How can a small, highly charged protein hold on to a helical surface where greasy side chains lie among histidines, arginines and an aspartate? It has to shield the nonpolar atoms from water without leaving polar groups stranded. The target here is a cell division protein from Aeromonas, and the binder is a 66-residue helical minibinder. All structures and binding effects below are computed, reflecting a prediction model's assessment of the interface rather than any measurement.

Target sequence: MKVIALQGIRGGVGTTAIVAGLAQAAHEQGARVLAVDLCPDNQLGIHLGLPHDDPGGWSRLTQPAREWRGALHRREEGLDLLSHGGGEGASAEWLAGIDGYDLVLLDLPLGMAPVIPCRRLLVVNADANCHVRLHRHPWAADERLLVTQFSSQRALQQGLLDLWLAGGLPLLNLHLHRDEAMAEAMAAKLPVGRYAPTSLVAHELAALATWCLAEGEAPR

Starting binder: DDEDDFDDEELREIVEDVFKQLYEIMKKKGKVEDKEELKEEVKELFEENGDNLLSLFEKLIALLRR

Backbone model:
């Protein structure tokens, strides 16, 4: 079972939409996928088609370690969601008891450390604000950098990517390009692979899903 | 702004690291004639643009294209 946590360097980089799109892409490749929303703002379920007013969520359970299976939302056969539910003071230690999946994706809020062993993707935009925040970032040994909303035609973005490579930052060889299909999919309350399966970003999320499911080394 | 809060000393350290990275990239391309001249250009850009993060980085990155 592979566990991958996605976390933005700041708000507004699009982490939750990426988690939803990645979950759908991995499911389409035949993986049994669980997407877990650890963010109190409870947005991941909306990206996977839950009603905004859904009363569920793991944070509302009295004993989530025993009860989490009862809070599952099945989106499709082999694609499950645990929404957050907006509960206060919820502990995520129950994650250690998850089984039955090939891939578990964690939508991790800003500043939260993962409570279980996992591979970490730090989500950024290629902009000056993210560059400054990356300077402060306490890198984990297995953490990789995922650039999203990327446009190689913008000199600032390409130049920042070049600087990050020269600085030895742990970039994936894969970037998610800026694609209006992501915003359209979010408005449609679908992951982008369902909304616009032929879009550039849907293909890039499929490649990222292949990387997540691969055994051994991450792509260069 | 809490999200963009950083002091001048921290920004100075960041710009010094950017200089090192710019120098390495430009040196590989054969575009650097004088390391100290590049260092002074980066310092001038920081002094002129330190209050506008976007402007500062646009100008620092523009050095790669000359």
């Amino acid at each position: 079972m592979k566990v991958i946590a996605l976390q933005g360097i700041r708000g507004g980089v699009g982490t939750t939409a990426i988690v939803a799109g990645l979950a759908q892409a991995a499911h389409e490749q035949g993986a049994r996928v669980l997407a877990v929303d650890l963010c109190p703002d409870n947005q991941l379920g909306i990206h996977l088609g839950l009603p905004h007013d859904d009363p569920g969520g793991w944070s509302r359970l009295t004993q989530p370690a025993r009860e989490w299976r009862g809070a599952l939302h099945r989106r499709e056969e082999g694609l499950d969601l645990l929404s957050h539910g907006g509960g206060e003071g919820a502990s995520a230690e129950w994650l250690a008891g998850i089984d039955g999946y090939d891939l578990v994706l964690l939508d991790l809020p800003l500043g939260m450390a993962p409570v279980i062993p996992c591979r970490r993707l730090l989500v950024v935009n290629a902009d000056a604000n993210c560059h400054v925040r990356l300077h402060r970032h306490p890198w984990a040994a297995d953490e990789r950098l995922l650039v999203t909303q990327f446009s190689s035609q913008r000199a600032l973005q390409q130049g920042l990517l070049d600087l990050w490579l020269a600085g030895g930052l742990p970039l994936l060889n894969l970037h998610l390009h800026r694609d209006e299909a992501m915003a359209e999919a979010m408005a449609a309350k679908l992951p982008v692979g369902r909304y616009a399966p032929t879009s550039l970003v849907a293909h890039e999320l499929a490649a990222l899903a292949t990387w997540c499911l691969a055994e051994g080394e991450a792509p260069r | 702004d809490d999200e963009d809060d950083f002091d001048d000393e921290e920004l100075r350290e960041i710009v010094e690291d950017v200089f090192k990275q710019l120098y390495e990239i430009m040196k590989k391309k054969g575009k650097v004639e004088d390391k100290e001249e590049l260092k002074e250009e980066v310092k001038e850009l920081f002094e002129e643009n330190g209050d506008n993060l976007l402007s500062l980085f646009e100008k620092l990155i523009a050095l790669l294209r000359r």

At the outset, the binder's helices 1 and 3 lie against two stretches of the target, A128 to R136 and A155 to G167. Each mutant is built from the working design, the best so far, and compared with it.

## Mutant 1: V18T

What happens when V18T puts a hydroxyl into helix 1?

Predicted affinity decreases. V18 rests against the target's L163, and the mutant cannot be placed with confidence. Threonine is shaped like valine but more polar, so it may suit this greasy neighbor less well in the present setting.

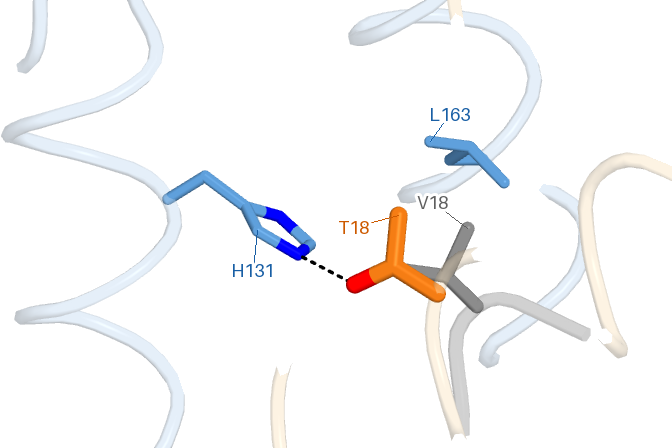
V18T is shown near the target's H131 and L163, with the old side chain gray, the new one orange and target residues blue. Here and below, any dashes link polar atoms that lie close in one sampled model; the text counts only contacts that most of the models share.

## Mutant 2: L64T

How does L64T, near the end of helix 3, fare?

It is predicted to weaken binding. L64 only grazes the target's G159, and T64 makes no lasting contact. So small a loss explains little, but threonine is also a poorer helix former and may unsettle the binder.

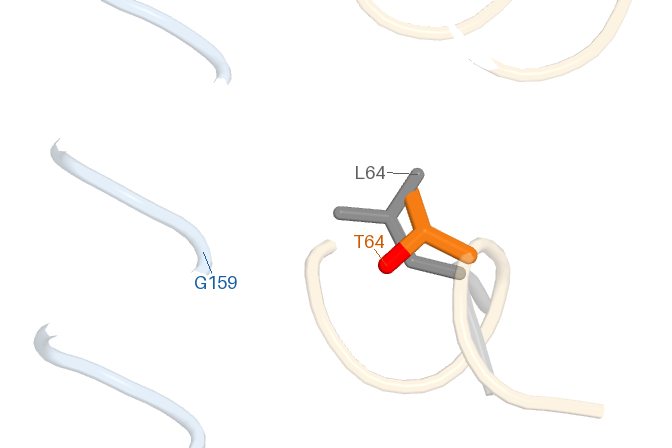
L64T is shown beside the target's G159.

## Mutant 3: E3D, Q21L and S55E

What comes of combining E3D, Q21L and S55E?

The combination is strongly disfavored by the calculation. Q21, in helix 1, lies against the target's G167, while E3 in the opening loop and S55 in helix 3 have no stable partners on the target. The mutant's position is uncertain, and no single edit can be blamed.

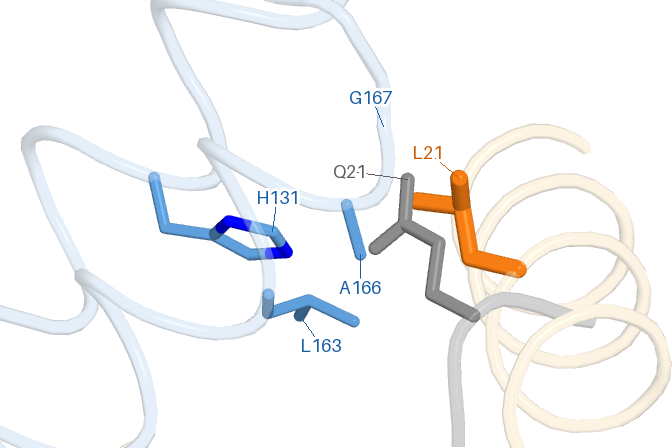
Q21L is shown with the target's H131, L163, A166 and G167.

## Mutant 4: I61Y

What does an aromatic ring do in helix 3, as in I61Y?

Predicted affinity decreases sharply. I61 nestles among the target's L156, G159 and L163, where glycine's lack of a side chain lets it come close. No reliable binding arrangement emerges for tyrosine, which is plausibly too bulky for the space.

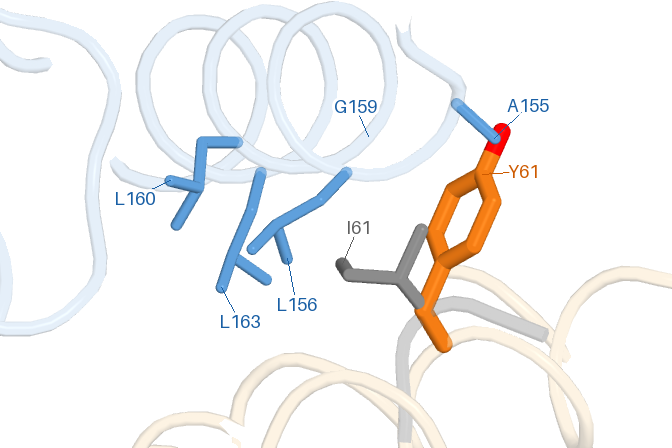
I61Y is shown among the target's A155, L156, G159, L160 and L163.

## Mutant 5: L53V

What follows from shortening a helix 3 side chain with L53V?

This edit is predicted to diminish binding greatly. L53 meets the target's small nonpolar A128 and V132, and the mutant has no dependable placement. Valine may fall short of them, or its branching next to the backbone may strain the helix.

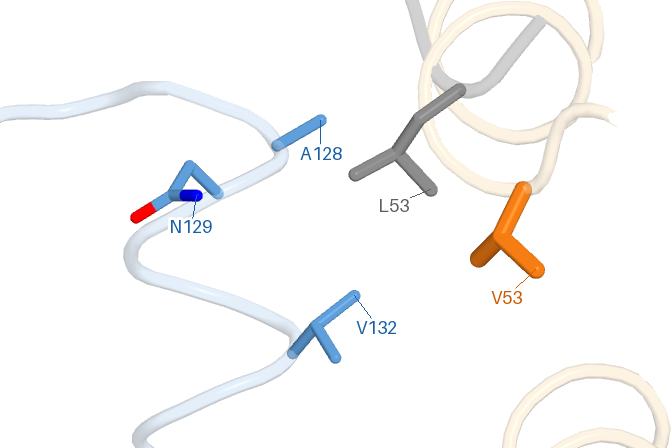
L53V is shown with the target's A128, N129 and V132.

## Mutant 6: Q21L, L54G and L64N

How does Q21L fare alongside L54G and L64N?

The calculation strongly disfavors this mutant, and leaves its position unresolved. Q21 adjoins the target's G167, while L54 and L64 merely brush its L156 and G159. Glycine and asparagine could both destabilize helix 3, but the effects of the edits cannot be separated.

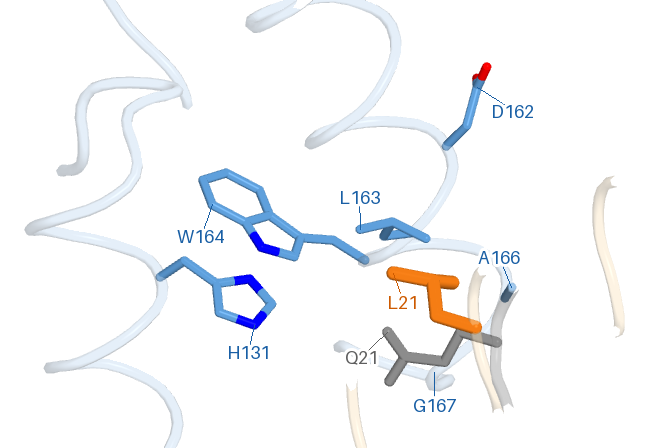
Q21L, laid onto the earlier design's pose, is shown with the target's H131, D162, L163, W164, A166 and G167.

## Mutant 7: L22F

What is the effect of exchanging leucine for phenylalanine with L22F?

Binding is predicted to weaken substantially. L22, in helix 1, leans on the target's L163, and the mutant finds no convincing fit. Both side chains are hydrophobic, so the ring's size and flat shape are the likelier difficulty.

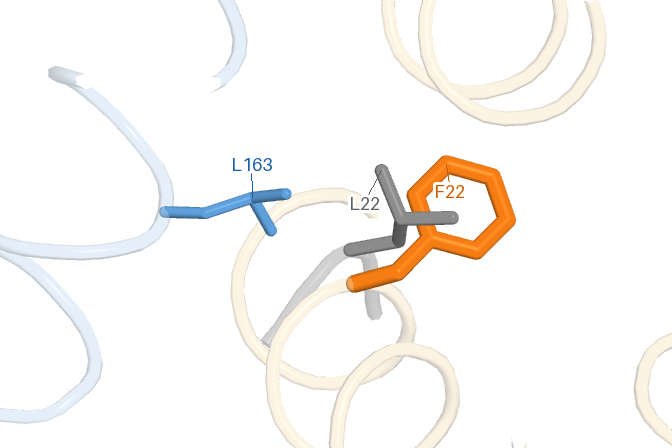
L22F is shown next to the target's L163.

## Mutant 8: I14V

What does removing one carbon from helix 1 with I14V do?

It is predicted to boost binding greatly. V14 touches the target's V132 and H135, just as I14 does, and the differences appear elsewhere. The binder's F6 gains contacts with the target's N129, R133 and R136, while its D5 loses a backbone hydrogen bond to R136 and its Q21 eases away from G167. The smaller side chain may let the loop's aromatic ring settle more fully. I14V enters the working design.

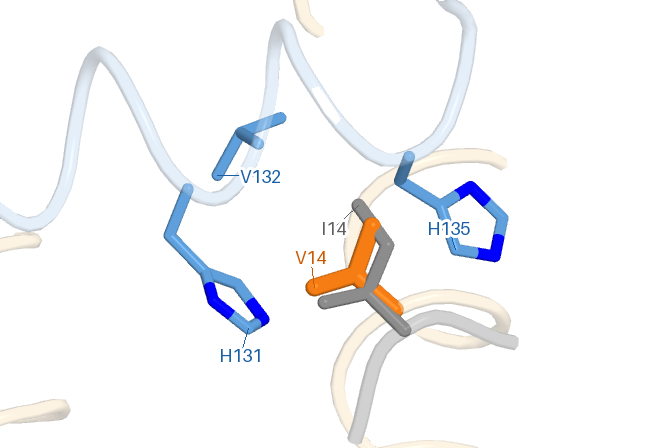
I14V is shown with the target's H131, V132 and H135.

## Mutant 9: Q21L

What does Q21L do by itself on this working design?

Predicted affinity increases. Q21 now only skims the target's H131, L163 and G167, whereas L21 sits firmly against L163, A166 and G167. Leucine probably suits this nonpolar patch better than an amide does. The earlier mutants containing it may have suffered from their other edits or from lacking V14. Q21L is carried forward.

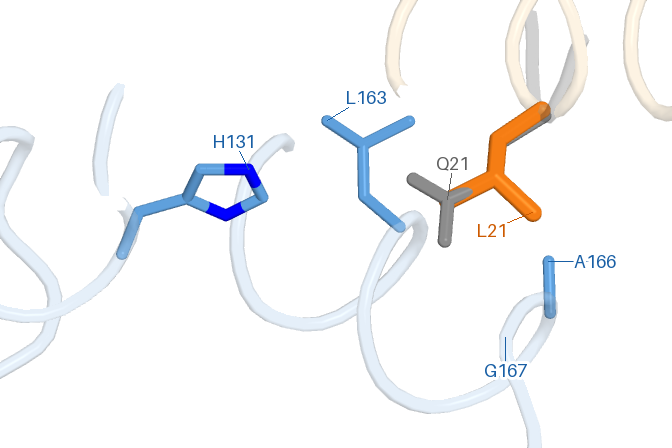
Q21L is shown against the target's H131, L163, A166 and G167.

## Mutant 10: D2E

What results from lengthening an acidic loop residue with D2E?

Predicted binding is essentially unchanged. D2 has no regular partner, while E2 forms a backbone hydrogen bond with the target's N129. An exposed bond on a flexible end competes with water and may be worth little. D2 stays.

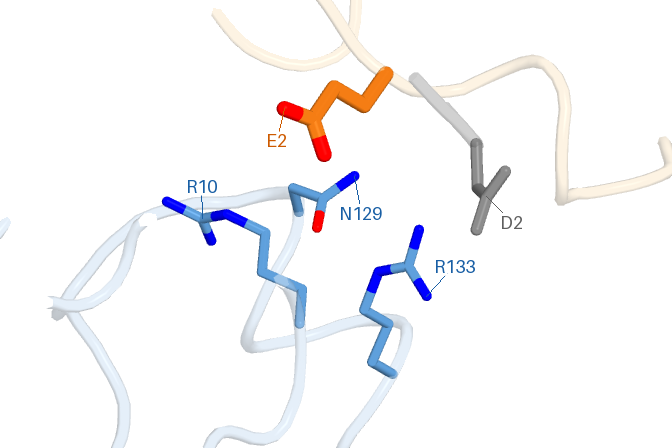
D2E is shown with the target's R10, N129 and R133, with the old binder laid onto the new pose.

## Mutant 11: I61V

How does the same one-carbon trim play out in helix 3, with I61V?

It is predicted to weaken binding markedly. I61 spans the target's L156, G159 and L163, and the mutant cannot be positioned reliably. With the surrounding residues as they are, valine may leave too little nonpolar contact.

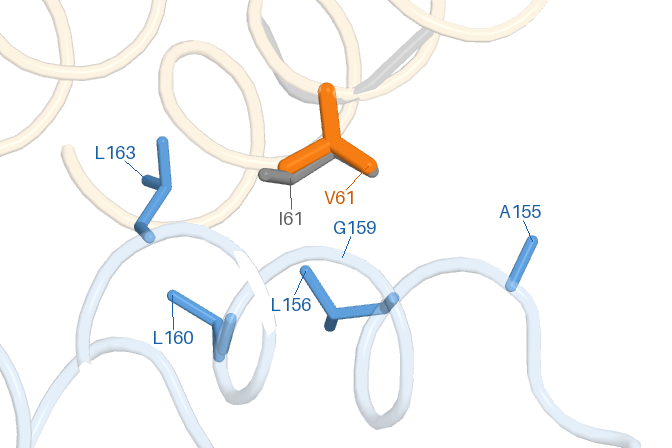
I61V, laid onto the earlier design's pose, is shown with the target's A155, L156, G159, L160 and L163.

## Mutant 12: D17S

What happens when D17S removes a charge from helix 1?

The calculation has no real preference. D17 lies against the target's H135 and hydrogen bonds to it, while S17 hardly reaches it. That bond therefore seems dispensable, though the working design keeps D17.

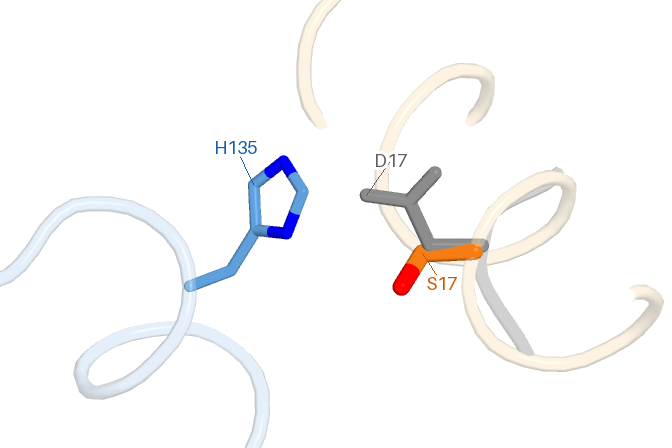
D17S is shown beside the target's H135.

## Mutant 13: L64G

What comes of deleting a side chain altogether with L64G?

Predicted affinity decreases steeply, and the mutant's placement is uncertain. L64's faint contact with the target's G159 cannot readily account for this. Threonine, asparagine and glycine all favor helices less than leucine and are less hydrophobic, so L64 may serve mainly to support the binder's structure.

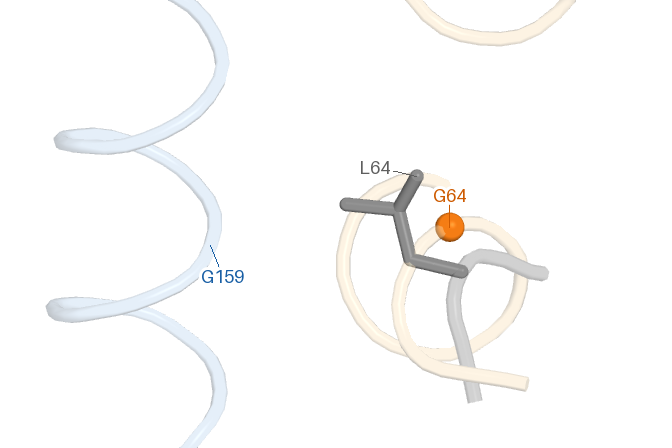
L64G, laid onto the earlier design's pose, is shown near the target's G159.

## Mutant 14: V18T, L54T and I61V

What happens when V18T, L54T and I61V arrive together?

The combination is predicted to strengthen binding. Where V18 makes nonpolar contact with the target's H131 and L163, T18 hydrogen bonds to H131. T54 lightly touches the target's A128 as well as L156, and V61 keeps L156 and G159 but gives up L163. The binder's E58 gains contact with the target's L156, while its F57 loses L160.

V18T and I61V are each disfavored alone, though V18T is tried alone only on the starting design. The helices may seat differently when the edits coincide, but none can take individual credit. All three join the working design.

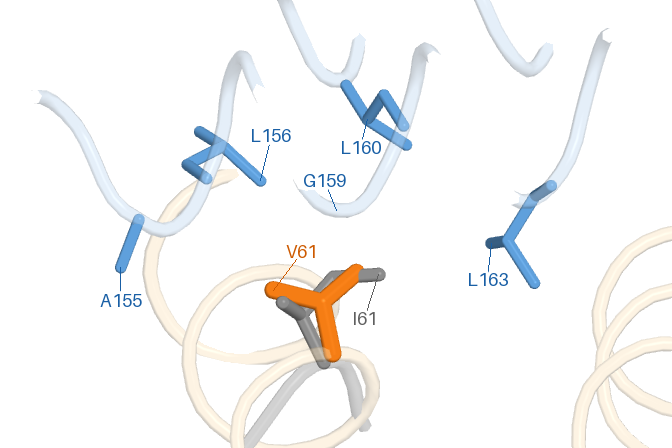
I61V is shown among the target's A155, L156, G159, L160 and L163.

## Mutant 15: K39Y

What does K39Y do in helix 2?

It leaves predicted affinity about where it is. Neither lysine nor tyrosine engages the target from here, so the new ring has no evident role at the interface. K39 is retained.

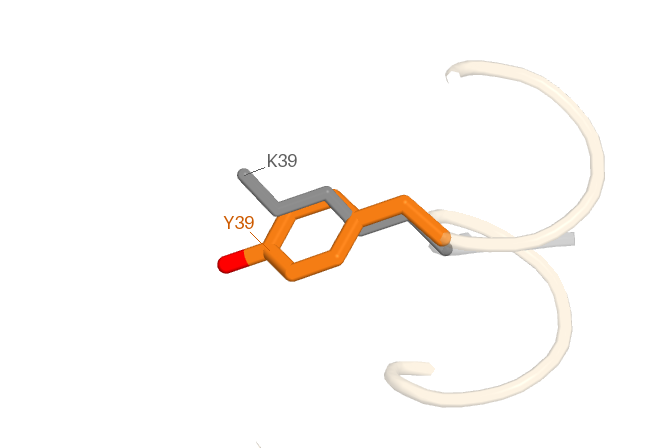
K39Y is shown, with no target residue close enough to be drawn.

## Mutant 16: D7S, K29R and L63M

How do D7S, K29R and L63M fare as a set?

They make no appreciable difference to predicted binding. Loop position 7 and helix 3 position 63 stay clear of the target. In helix 1, R29 forms a salt bridge with the target's D162 that K29 lacks. Such a peripheral charge pair may add little in water, or the other edits may offset it. None is kept.

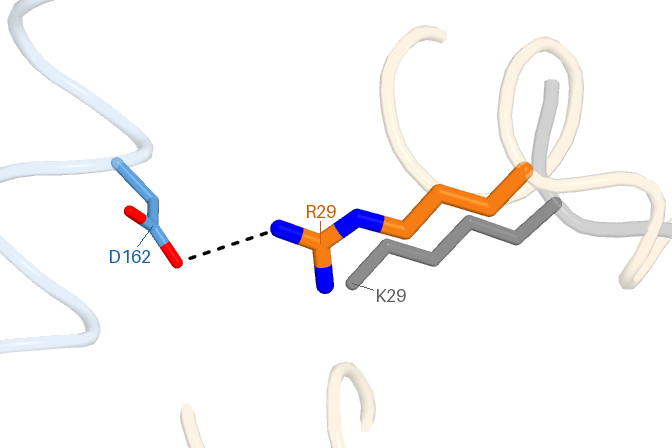
K29R is shown with the target's D162.

## Mutant 17: E3I, I25A and E58K

What is the result of E3I, I25A and E58K together?

They are predicted to diminish binding. I25, in helix 1, covers the target's L163 and A166, but A25 loses both, and the binder's L21 also loses A166. I3 drops E3's glancing contacts with the target's N129 and R133, while K58 touches L156 as E58 does.

New contacts from the binder's E10, V61 and L64 to the target's R136, L160 and L163, respectively, do not compensate. Uncovering the patch around A166 is a plausible cause, although I25A is not isolated. The working design stands.

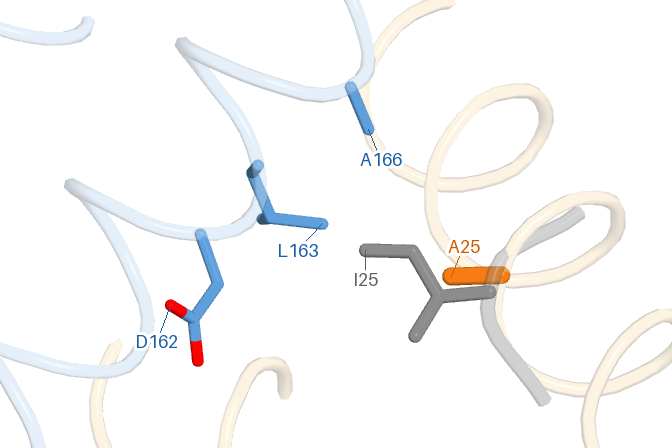
I25A is shown with the target's D162, L163 and A166.

## What this target wants

The best design overall is mutant 14, which carries I14V, V18T, Q21L, L54T and I61V. Its interface is modelled with confidence, and it is predicted to bind far more strongly than the starting design.

Final binder: DDEDDFDDEELREVVEDTFKLLYEIMKKKGKVEDKEELKEEVKELFEENGDNLTSLFEKLVALLRR

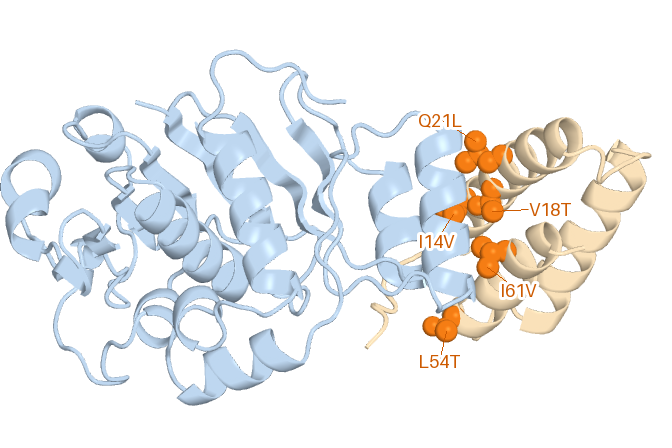
The whole final complex is shown with the target pale blue, the binder pale orange and the side chains that differ from the start as orange spheres.

The predictions favor closely fitted nonpolar side chains over two patches. Around the target's V132, the binder uses aromatic F6 and F57, together with L11 and a compact V14. Around the target's L163 and A166, it uses aliphatic L21, L22 and I25, while V61 and E58 meet L156 nearby.

Polar partners complete the modelled interface, with the binder's E10 pairing with the target's R136, D17 with H135 and T18 with H131. T18 and V61 are favored only as part of a set with T54, and mutants that add polar contacts at the rim show no predicted gain.

The calculations argue against aromatic rings at binder positions 22 and 61, against shortening L53 or replacing L64 with small or polar residues, and more tentatively against trimming I25. Overall they favor side chains sized to fit their neighbors, on well-supported helices.